An antibody Fv against a DUF1573 domain-containing protein

How does an antibody meet a surface that carries both kinds of charge? This site on a DUF1573 domain-containing protein from Bacteroidota mixes lysines, glutamates and an isoleucine on its strands, bordered by largely polar loops. Covering such groups strips away their water, a cost that new partners must repay.

The target sequence: MKYIFTAAAIALSTTFAFGQDANSPQITFNQETIDYGVIKKASNGEREFIFKNTGKEPLIITNCVGSCGCTVPIWPKTPIAPGEKASIKVKYDTQRIGNFQKTVTVTSNAAAPTKVLTIKGNVEDVPAQPTTPVNTAGASKVSK

The starting Fv: VH: QITLKESGPTLVKPTQTLTLTCTVSGFSLTRYEVHWIRQPPGKALEWLGVIYVNDSKNYNAAFMSRLTITKDNSKNQVVLTMNNMDPVDTATYYCARENDIGTGLAYWGQGTLVTVSS VL: DIQMTQSPSSLSASVGDRVTITCKASQDVAKYVAWYQQKPGKAPKLLIYDSSKRATGVPDRFSGSGYGTDFTFTISSLQPEDIATYFCQQDRKAPYTFGQGTKLEIK

The predicted pose of the binder on its target:
């Protein structure tokens, strides 16, 4: 008899987890992974994950947690209206040489309350070059 | 290659319902939202609405009572339906895909002129 | 709704001139402004996104700046092929409104 409740609860959880509520807030990211590519030590480690409230109710981000202290998120603290765009800024510690792959877990009042964002890249200790660097401000979202 | 193409009637009588289909290629409707925009001859662009990847919609309030946007992910189609057409609705209608790296609409269909007259 | 007021409505300039078009939002739109070029009979083409970033393949002579409510679009050295109507758009908050356009002509 107790085992029947477990199966029913699982089915209901699956239904609610996909946000079929027409009036729930929804969070939709342009990209959930940002590849920094190959970057120099101590270069600008800040990137933005742009998102939109694609639901019909105000979206509130309750928390963002980096997978390490080397990955620091900053997020909007005020409600985000339906159809409103905003960003979560993520700063990676580019003093850390080598390949990296880190996550930011975003928690909100959206129907799917948890989203995992990924940053990756490779930090090299390369001396300054006489050539003009490729402009990566905002455009380094080459996720290839 | 990313493409969008609007298709449907080019002439509609007043009070009739307009149905336009945006057929997309080179991207998935499960990954990108599609917007509808119109432009009356010689006038500014008017944003009509959007269908998000999760099927949620947002409509311009000025058209909300007579506008419906739907999609079929498997057919690569986004459908605009506008009831009770009036001669003032004569415009070129565009579908467009969001920019995946920033603001704005990066890919546009060629547009279709819809004339509303008797 | 957020209104986008574009200025001027029309503009005549010579090849090689610096051209400036402005767009004022009625509310704060942060950096979420795009600029489009539209040639007669064609769909708009995205030139500038996030107020200041050039879209892929857009020549260096096109630039943008601004944050909040005041935005500027610049063509540093006007070319014959730049004859078009230019639009700004905010996409911070739905409805994602456009400016009324600026018609640019060559003298």
């Amino acid at each position: 008899m107790k085992y029947i409740f477990t199966a029913a609860a699982i089915a209901l959880s699956t239904t609610f987890a996909f946000g079929q509520d027409a009036n729930s807030p929804q969070i939709t990211f342009n990209q959930e992974t940002i590849d920094y590519g190959v970057i120099k030590k101590a270069s600008n480690g800040e990137r933005e994950f742009i998102f939109k409230n694609t639901g019909k109710e105000p979206l509130i981000i309750t928390n963002c947690v980096g997978s390490c202290g080397c990955t620091v998120p900053i997020w909007p603290k005020t409600p985000i209206a339906p159809g409103e765009k905003a960003s979560i800024k993520v700063k990676y510690d580019t003093q850390r040489i080598g390949n990296f792959q880190k996550t930011v877990t975003v928690t909100s009042n959206a129907a799917a309350p948890t989203k995992v964002l990924t940053i990756k890249g490779n930090v090299e200790d390369v001396p300054a070059q006489p050539t003009t660097p490729v402009n990566t401000a905002g455009a380094s979202k080459v996720s290839k | 290659q990313i493409t969008l193409k609007e298709s449907g009637p080019t002439l509609v009588k007043p009070t009739q319902t307009l149905t336009l289909t945006c057929t997309v290629s080179g991207f998935s409707l499960t990954r990108y939202e599609v917007h509808w925009i119109r432009q009356p001859p010689g006038k500014a662009l008017e944003w009509l609405g959007v269908i998000y990847v999760n099927d949620s919609k947002n409509y311009n309030a000025a058209f909300m009572s007579r506008l419906t946007i739907t999609k079929d992910n498997s057919k690569n189609q986004v459908v605009l339906t506008m009831n009770n057409m009036d001669p003032v609705d004569t415009a070129t209608y565009y579908c467009a895909r969001e920019n995946d790296i920033g603001t704005g609409l990066a890919y546009w269909g060629q547009g279709t002129l819809v004339t509303v007259s008797s | 709704d957020i209104q986008m007021t574009q200025s001027p409505s029309s503009l005549s300039a010579s090849v090689g001139d610096r051209v400036t078009i402005t767009c004022k939002a009625s509310q704060d739109v942060a950096k979420y402004v795009a600029w489009y070029q539209q040639k007669p009979g064609k769909a708009p083409k995205l030139l500038i996104y996030d107020s200041s970033k050039r879209a892929t393949g857009v020549p260096d002579r096109f630039s943008g700046s601004g944050y909040g409510t005041d935005f500027t679009f610049t063509i540093s050295s006007l070319q014959p092929e730049d004859i078009a109507t230019y639009f700004c758009q905010q996409d911070r908050k739905a409805p994602y409104t456009f400016g009324q356009g600026t018609k640019l002509e060559i003298k």

All structures here are modeled, and every verdict on binding is a prediction drawn from them, not a measurement. Numbering is sequential along each chain. Binder residues are marked VH or VL, and all others are the target's. Each step mutates the best design so far, called the parent sequence, and is judged against it.

1. Q: What does VH K57T do in CDR-H2? A: It ranks better and is carried forward. VH Lys57 has no lasting partner on the target, whereas the threonine's backbone hydrogen-bonds to target Lys56. Removing a positive charge near that lysine may ease the loop's approach.

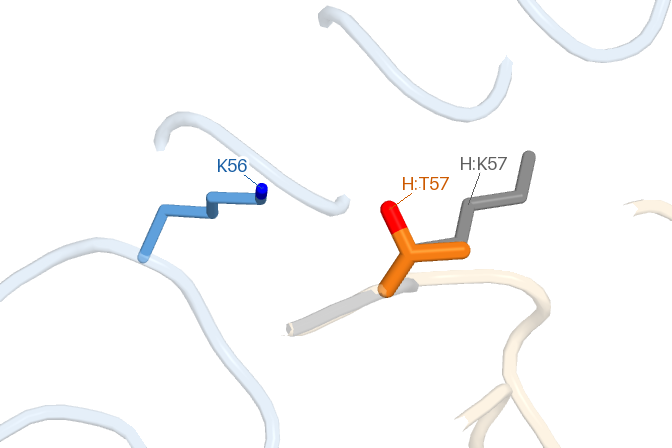
VH K57T beside target Lys56, with the old binder overlaid on the new pose, the old side chain gray, the new one orange and the target blue. In every panel, a dashed line is a polar contact in that particular model; some don't hold up in repeat predictions, and the text doesn't count them.

2. Q: How does VH Y52H fare in the same loop? A: It ranks far worse and is dropped. VH Tyr52 rests against target Lys52 and Thr54, but the histidine variant cannot be placed reliably, so its contacts offer no explanation.

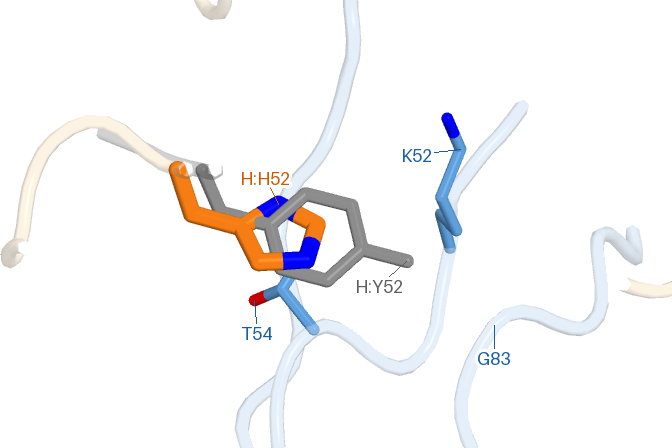
VH Y52H overlaid on the earlier pose, with target Lys52, Thr54 and Gly83.

3. Q: What follows from VL R92L in CDR-L3? A: The mutation is predicted to be severely damaging, and the parent sequence stands. VL Arg92 forms a salt bridge with target Glu84 and a main-chain hydrogen bond with Lys85. Leucine yields no dependable pose, plausibly because it cannot pair with the glutamate's charge.

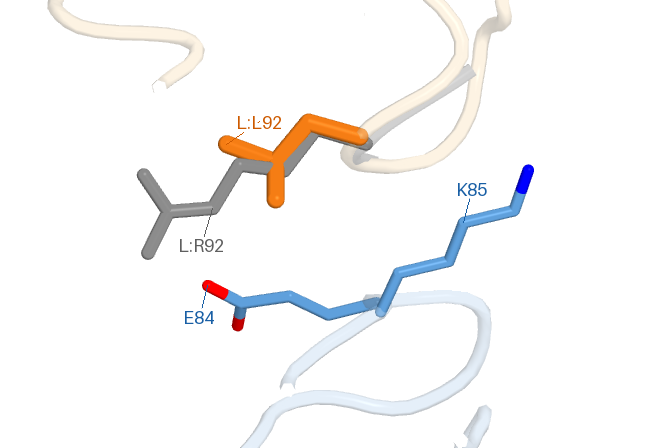
VL R92L with target Glu84 and Lys85.

4. Q: What happens when VL K31D reverses a charge in CDR-L1? A: It ranks far worse and is set aside. VL Lys31 makes a salt bridge with target Glu48, while the variant's placement is uncertain. Aspartate probably turns that attraction into repulsion.

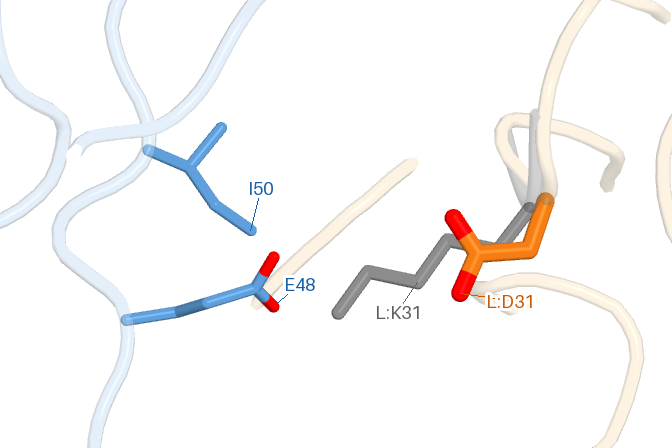
VL K31D superimposed on the earlier pose, with target Glu48 and Ile50.

5. Q: And VH I101L, which moves a branch point in CDR-H3? A: It is predicted to be tolerated, leaving the parent sequence unchanged. VH Ile101 only grazes target Asn30, and leucine holds no consistent contact, so little seems to depend on the branching.

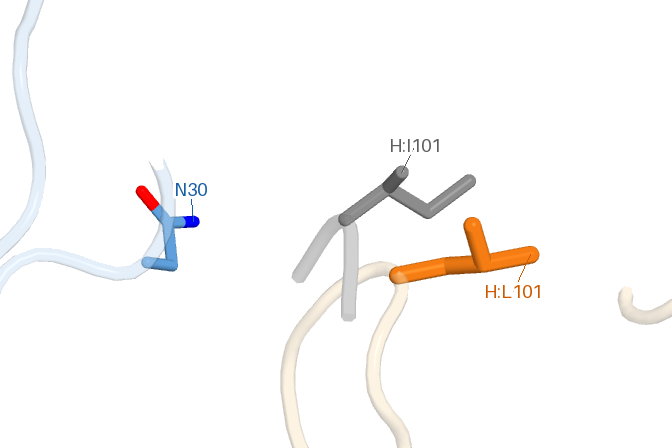
VH I101L near target Asn30.

6. Q: How does VL R92K compare? A: It is predicted to be advantageous and joins the parent sequence. Lysine keeps the salt bridge to target Glu84 and the main-chain pairing with Lys85, and adds a hydrogen bond to the Lys85 backbone. Its smaller charged tip may fit this spot more easily.

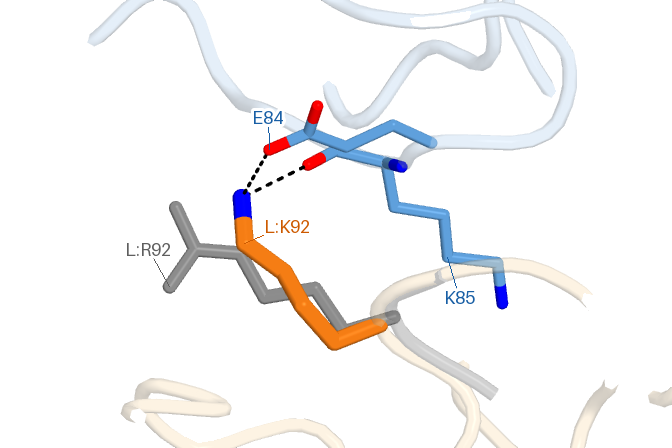
VL R92K with target Glu84 and Lys85.

7. Q: What comes of VH S56N in CDR-H2? A: It ranks better and is kept. Serine and asparagine both hydrogen-bond to the backbone of target Thr54, so the local contact does not explain the gain. Elsewhere, VL Ala94 acquires a main-chain hydrogen bond with target Gly83, suggesting a small shift in how the Fv sits.

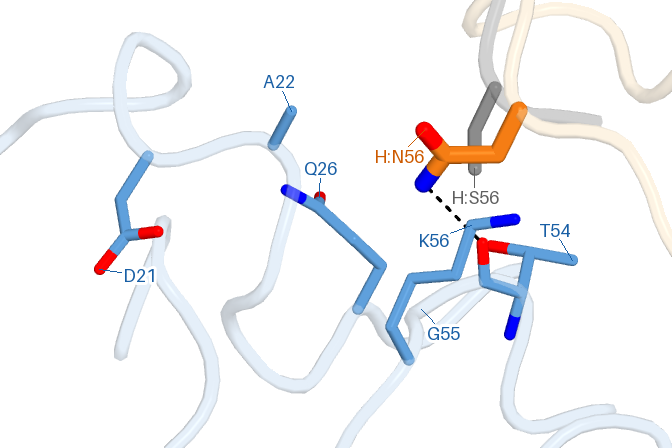
VH S56N among target residues including Gln26, Thr54, Gly55 and Lys56.

8. Q: What if VH I101G removes a side chain altogether? A: The ranking hardly moves, and isoleucine stays. VH Ile101 now brushes target Asn30, Gln31 and Ile50, and glycine brushes only Asn30. VL Tyr96 gains packing against target Gly83 while VL Ala94 loses its bond there, changes that may offset each other.

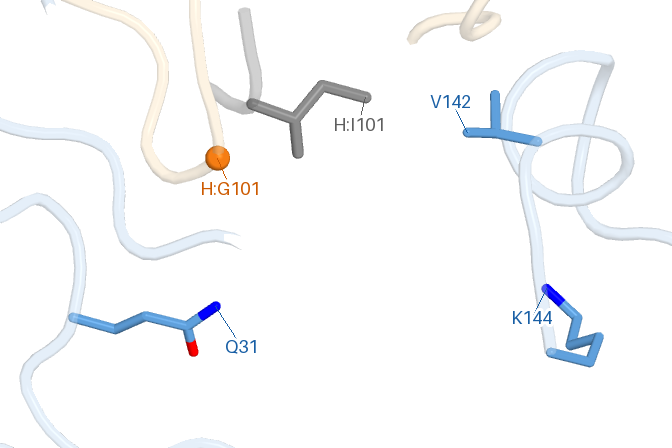
VH I101G with target Gln31, Val142 and Lys144.

9. Q: What does VL A94D do in CDR-L3? A: This mutation is predicted to be advantageous and is carried forward. Aspartate retains alanine's main-chain bond with target Gly83, packs against that glycine and forms a salt bridge with Lys52. Meanwhile VH Glu98 loses its bridge to Lys52, and VL Tyr96 trades a hydrogen bond to the Gly83 backbone for bonds to Lys52 and Lys85. The new charge pair likely drives the gain, though the rearrangement may contribute.

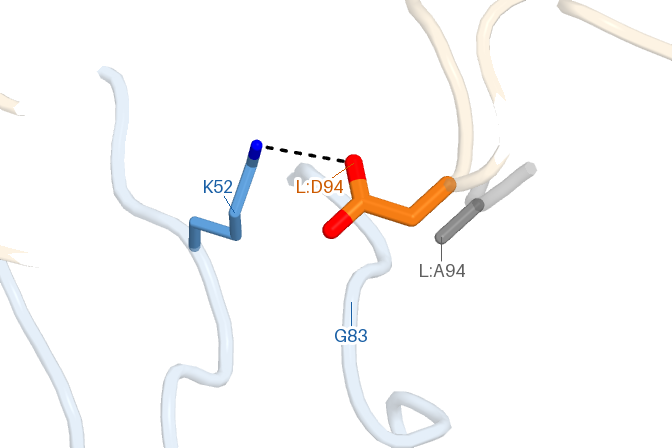
VL A94D with target Lys52 and Gly83.

10. Q: And VL D94Y at that same position? A: It ranks far worse, so aspartate remains. Tyrosine lies against target Lys52 and Gly83 and hydrogen-bonds to the lysine, but gives up the salt bridge and main-chain bond. Among other shifts, VH Glu98 regains its bridge to Lys52, VH Tyr52 leaves that lysine, and VH Asn54 loses a bond to target Thr54. The added contacts apparently cannot replace those the compact acid supports.

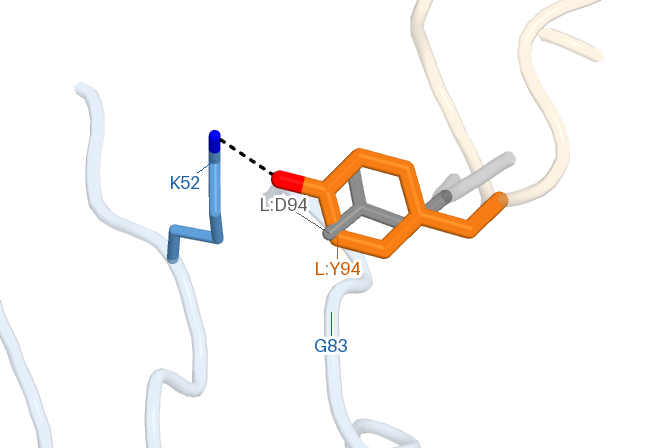
VL D94Y with target Lys52 and Gly83.

11. Q: Where does VH Y52N rank? A: About level with the parent sequence, which is retained. Asparagine keeps the packing on target Thr54 but not Lys52, and VH Asn54 gains a possibly compensating hydrogen bond to target Gln26. The ring thus appears dispensable here, and losing tyrosine is not enough to explain the histidine result.

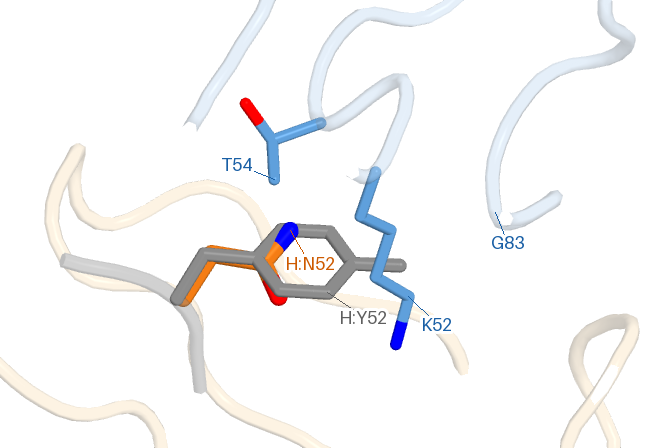
VH Y52N beside target Lys52, Thr54 and Gly83.

12. Q: What is the effect of VH D100S in CDR-H3? A: It is predicted to be damaging and is not kept. VH Asp100 skims target Asn30 and Gln31, whereas serine hydrogen-bonds to Asn30. New packing appears elsewhere, but VH Gly102 loses its backbone hydrogen bond to target Lys85, which may outweigh those gains.

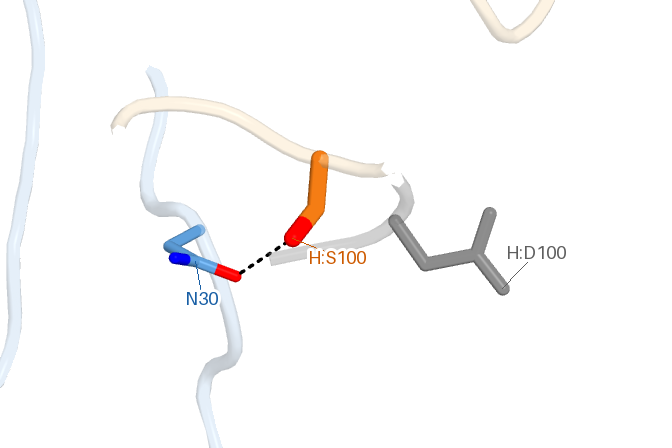
VH D100S near target Asn30, with the old binder overlaid on the new pose.

13. Q: What about nearby VH G102T? A: It ranks worse, and glycine stays. The backbone bond to target Lys85 gives way to a glancing contact with Asn30, although VH Asn54 gains a bond to target Gln26. A branched residue may disfavor the loop shape that reaches the lysine.

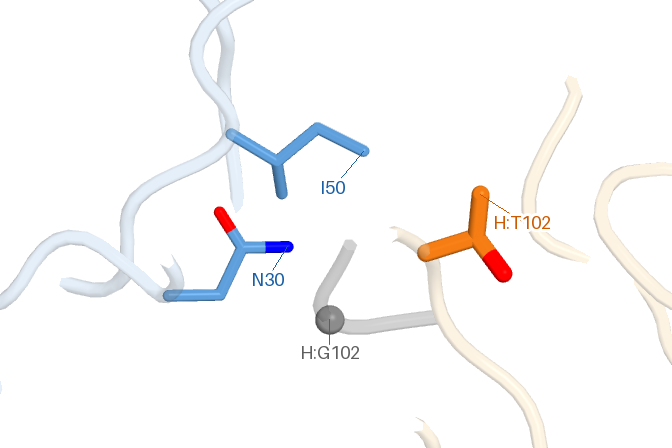
VH G102T with target Asn30 and Ile50.

14. Q: How does CDR-L3 take VL K93G? A: The mutation is predicted to be tolerated, without displacing the parent sequence. VL Lys93 leans on target Glu84, while glycine scarcely reaches Gly83 and Glu84. That packing seems to contribute little.

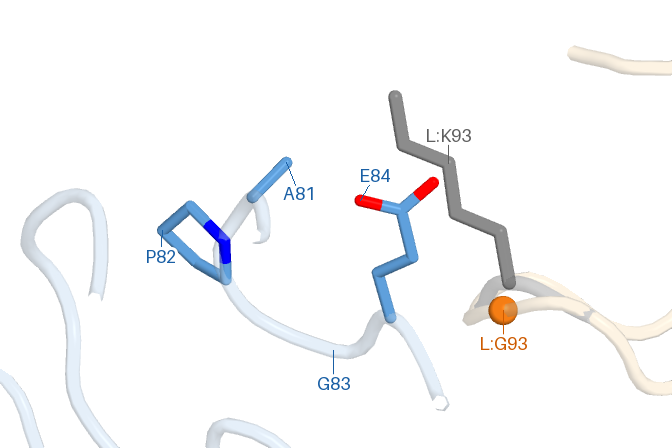
VL K93G beside target Ala81, Pro82, Gly83 and Glu84.

15. Q: What happens when VL K92R restores arginine? A: It ranks about the same, and lysine is retained. The Glu84 salt bridge and main-chain pairing with Lys85 persist. Packing on Glu84, the extra bond to Lys85 and the contact of VL Tyr32 with Lys85 all go. Lysine's earlier edge may therefore depend on the surrounding sequence, with positive charge the more consistent need.

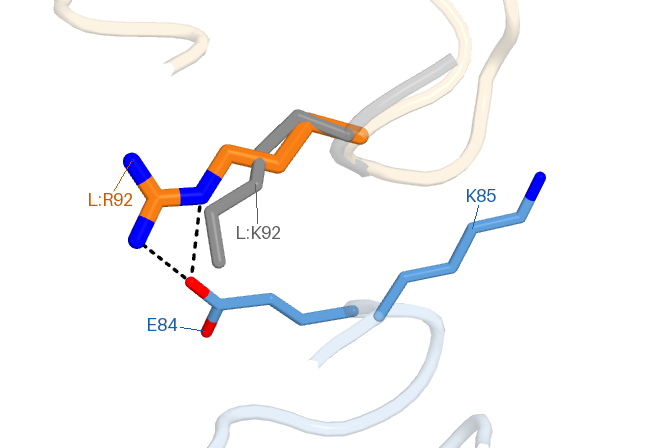
VL K92R with target Glu84 and Lys85.

16. Q: What does VH T103W bring to CDR-H3? A: It is predicted to be strongly damaging and is discarded. Both residues pack against target Ile50, and a like-charge approach between VL Asp50 and target Glu48 even disappears. The contacts leave the drop unexplained, though tryptophan may be too bulky.

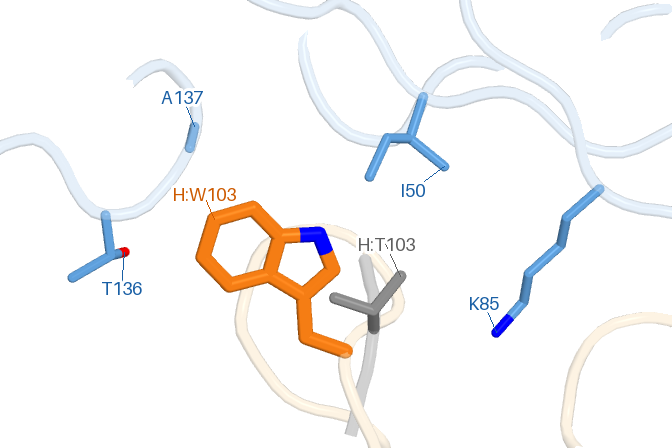
VH T103W with target Ile50, Lys85, Thr136 and Ala137.

The best design combines VH S56N and K57T with VL R92K and A94D. It ranks far better than the start, and its interface is predicted with confidence.

Its sequence: VH: QITLKESGPTLVKPTQTLTLTCTVSGFSLTRYEVHWIRQPPGKALEWLGVIYVNDNTNYNAAFMSRLTITKDNSKNQVVLTMNNMDPVDTATYYCARENDIGTGLAYWGQGTLVTVSS VL: DIQMTQSPSSLSASVGDRVTITCKASQDVAKYVAWYQQKPGKAPKLLIYDSSKRATGVPDRFSGSGYGTDFTFTISSLQPEDIATYFCQQDKKDPYTFGQGTKLEIK

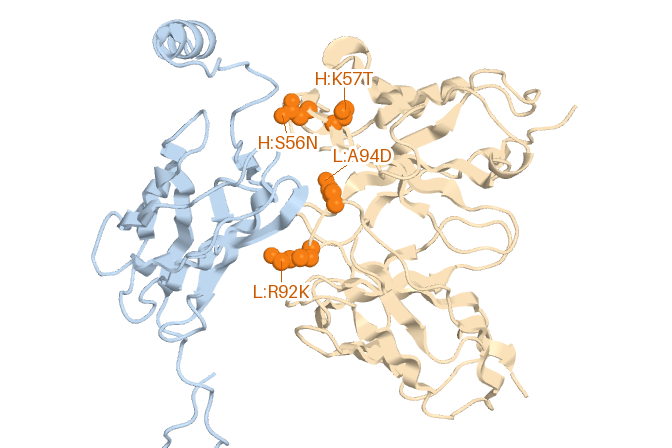
The final complex, with the target pale blue, the binder pale orange and side chains that differ from the start as orange spheres.

What, then, does this target want? The predictions favor matched charges. Target Lys52 pairs with VH Glu33 and VL Asp94, and target Lys85 with VH Glu98 and VL Asp91, while VL Tyr96 hydrogen-bonds to both lysines. The target's acids call for bases: lysine at VL 31 for Glu48, and lysine or arginine at VL 92 for Glu84.

Around these pairs, the models favor asparagine at VH 56 and threonine at VH 57 beside the target's Thr54 loop, glycine at VH 102 for its backbone bond to Lys85, and a modest side chain such as threonine at VH 103 against Ile50. VH 101 and VL 93 look permissive, and VH 52 accepts tyrosine or asparagine. The predictions argue against histidine at VH 52, serine at VH 100, threonine at VH 102, an acid at VL 31, leucine at VL 92, and large aromatics at VL 94 or VH 103.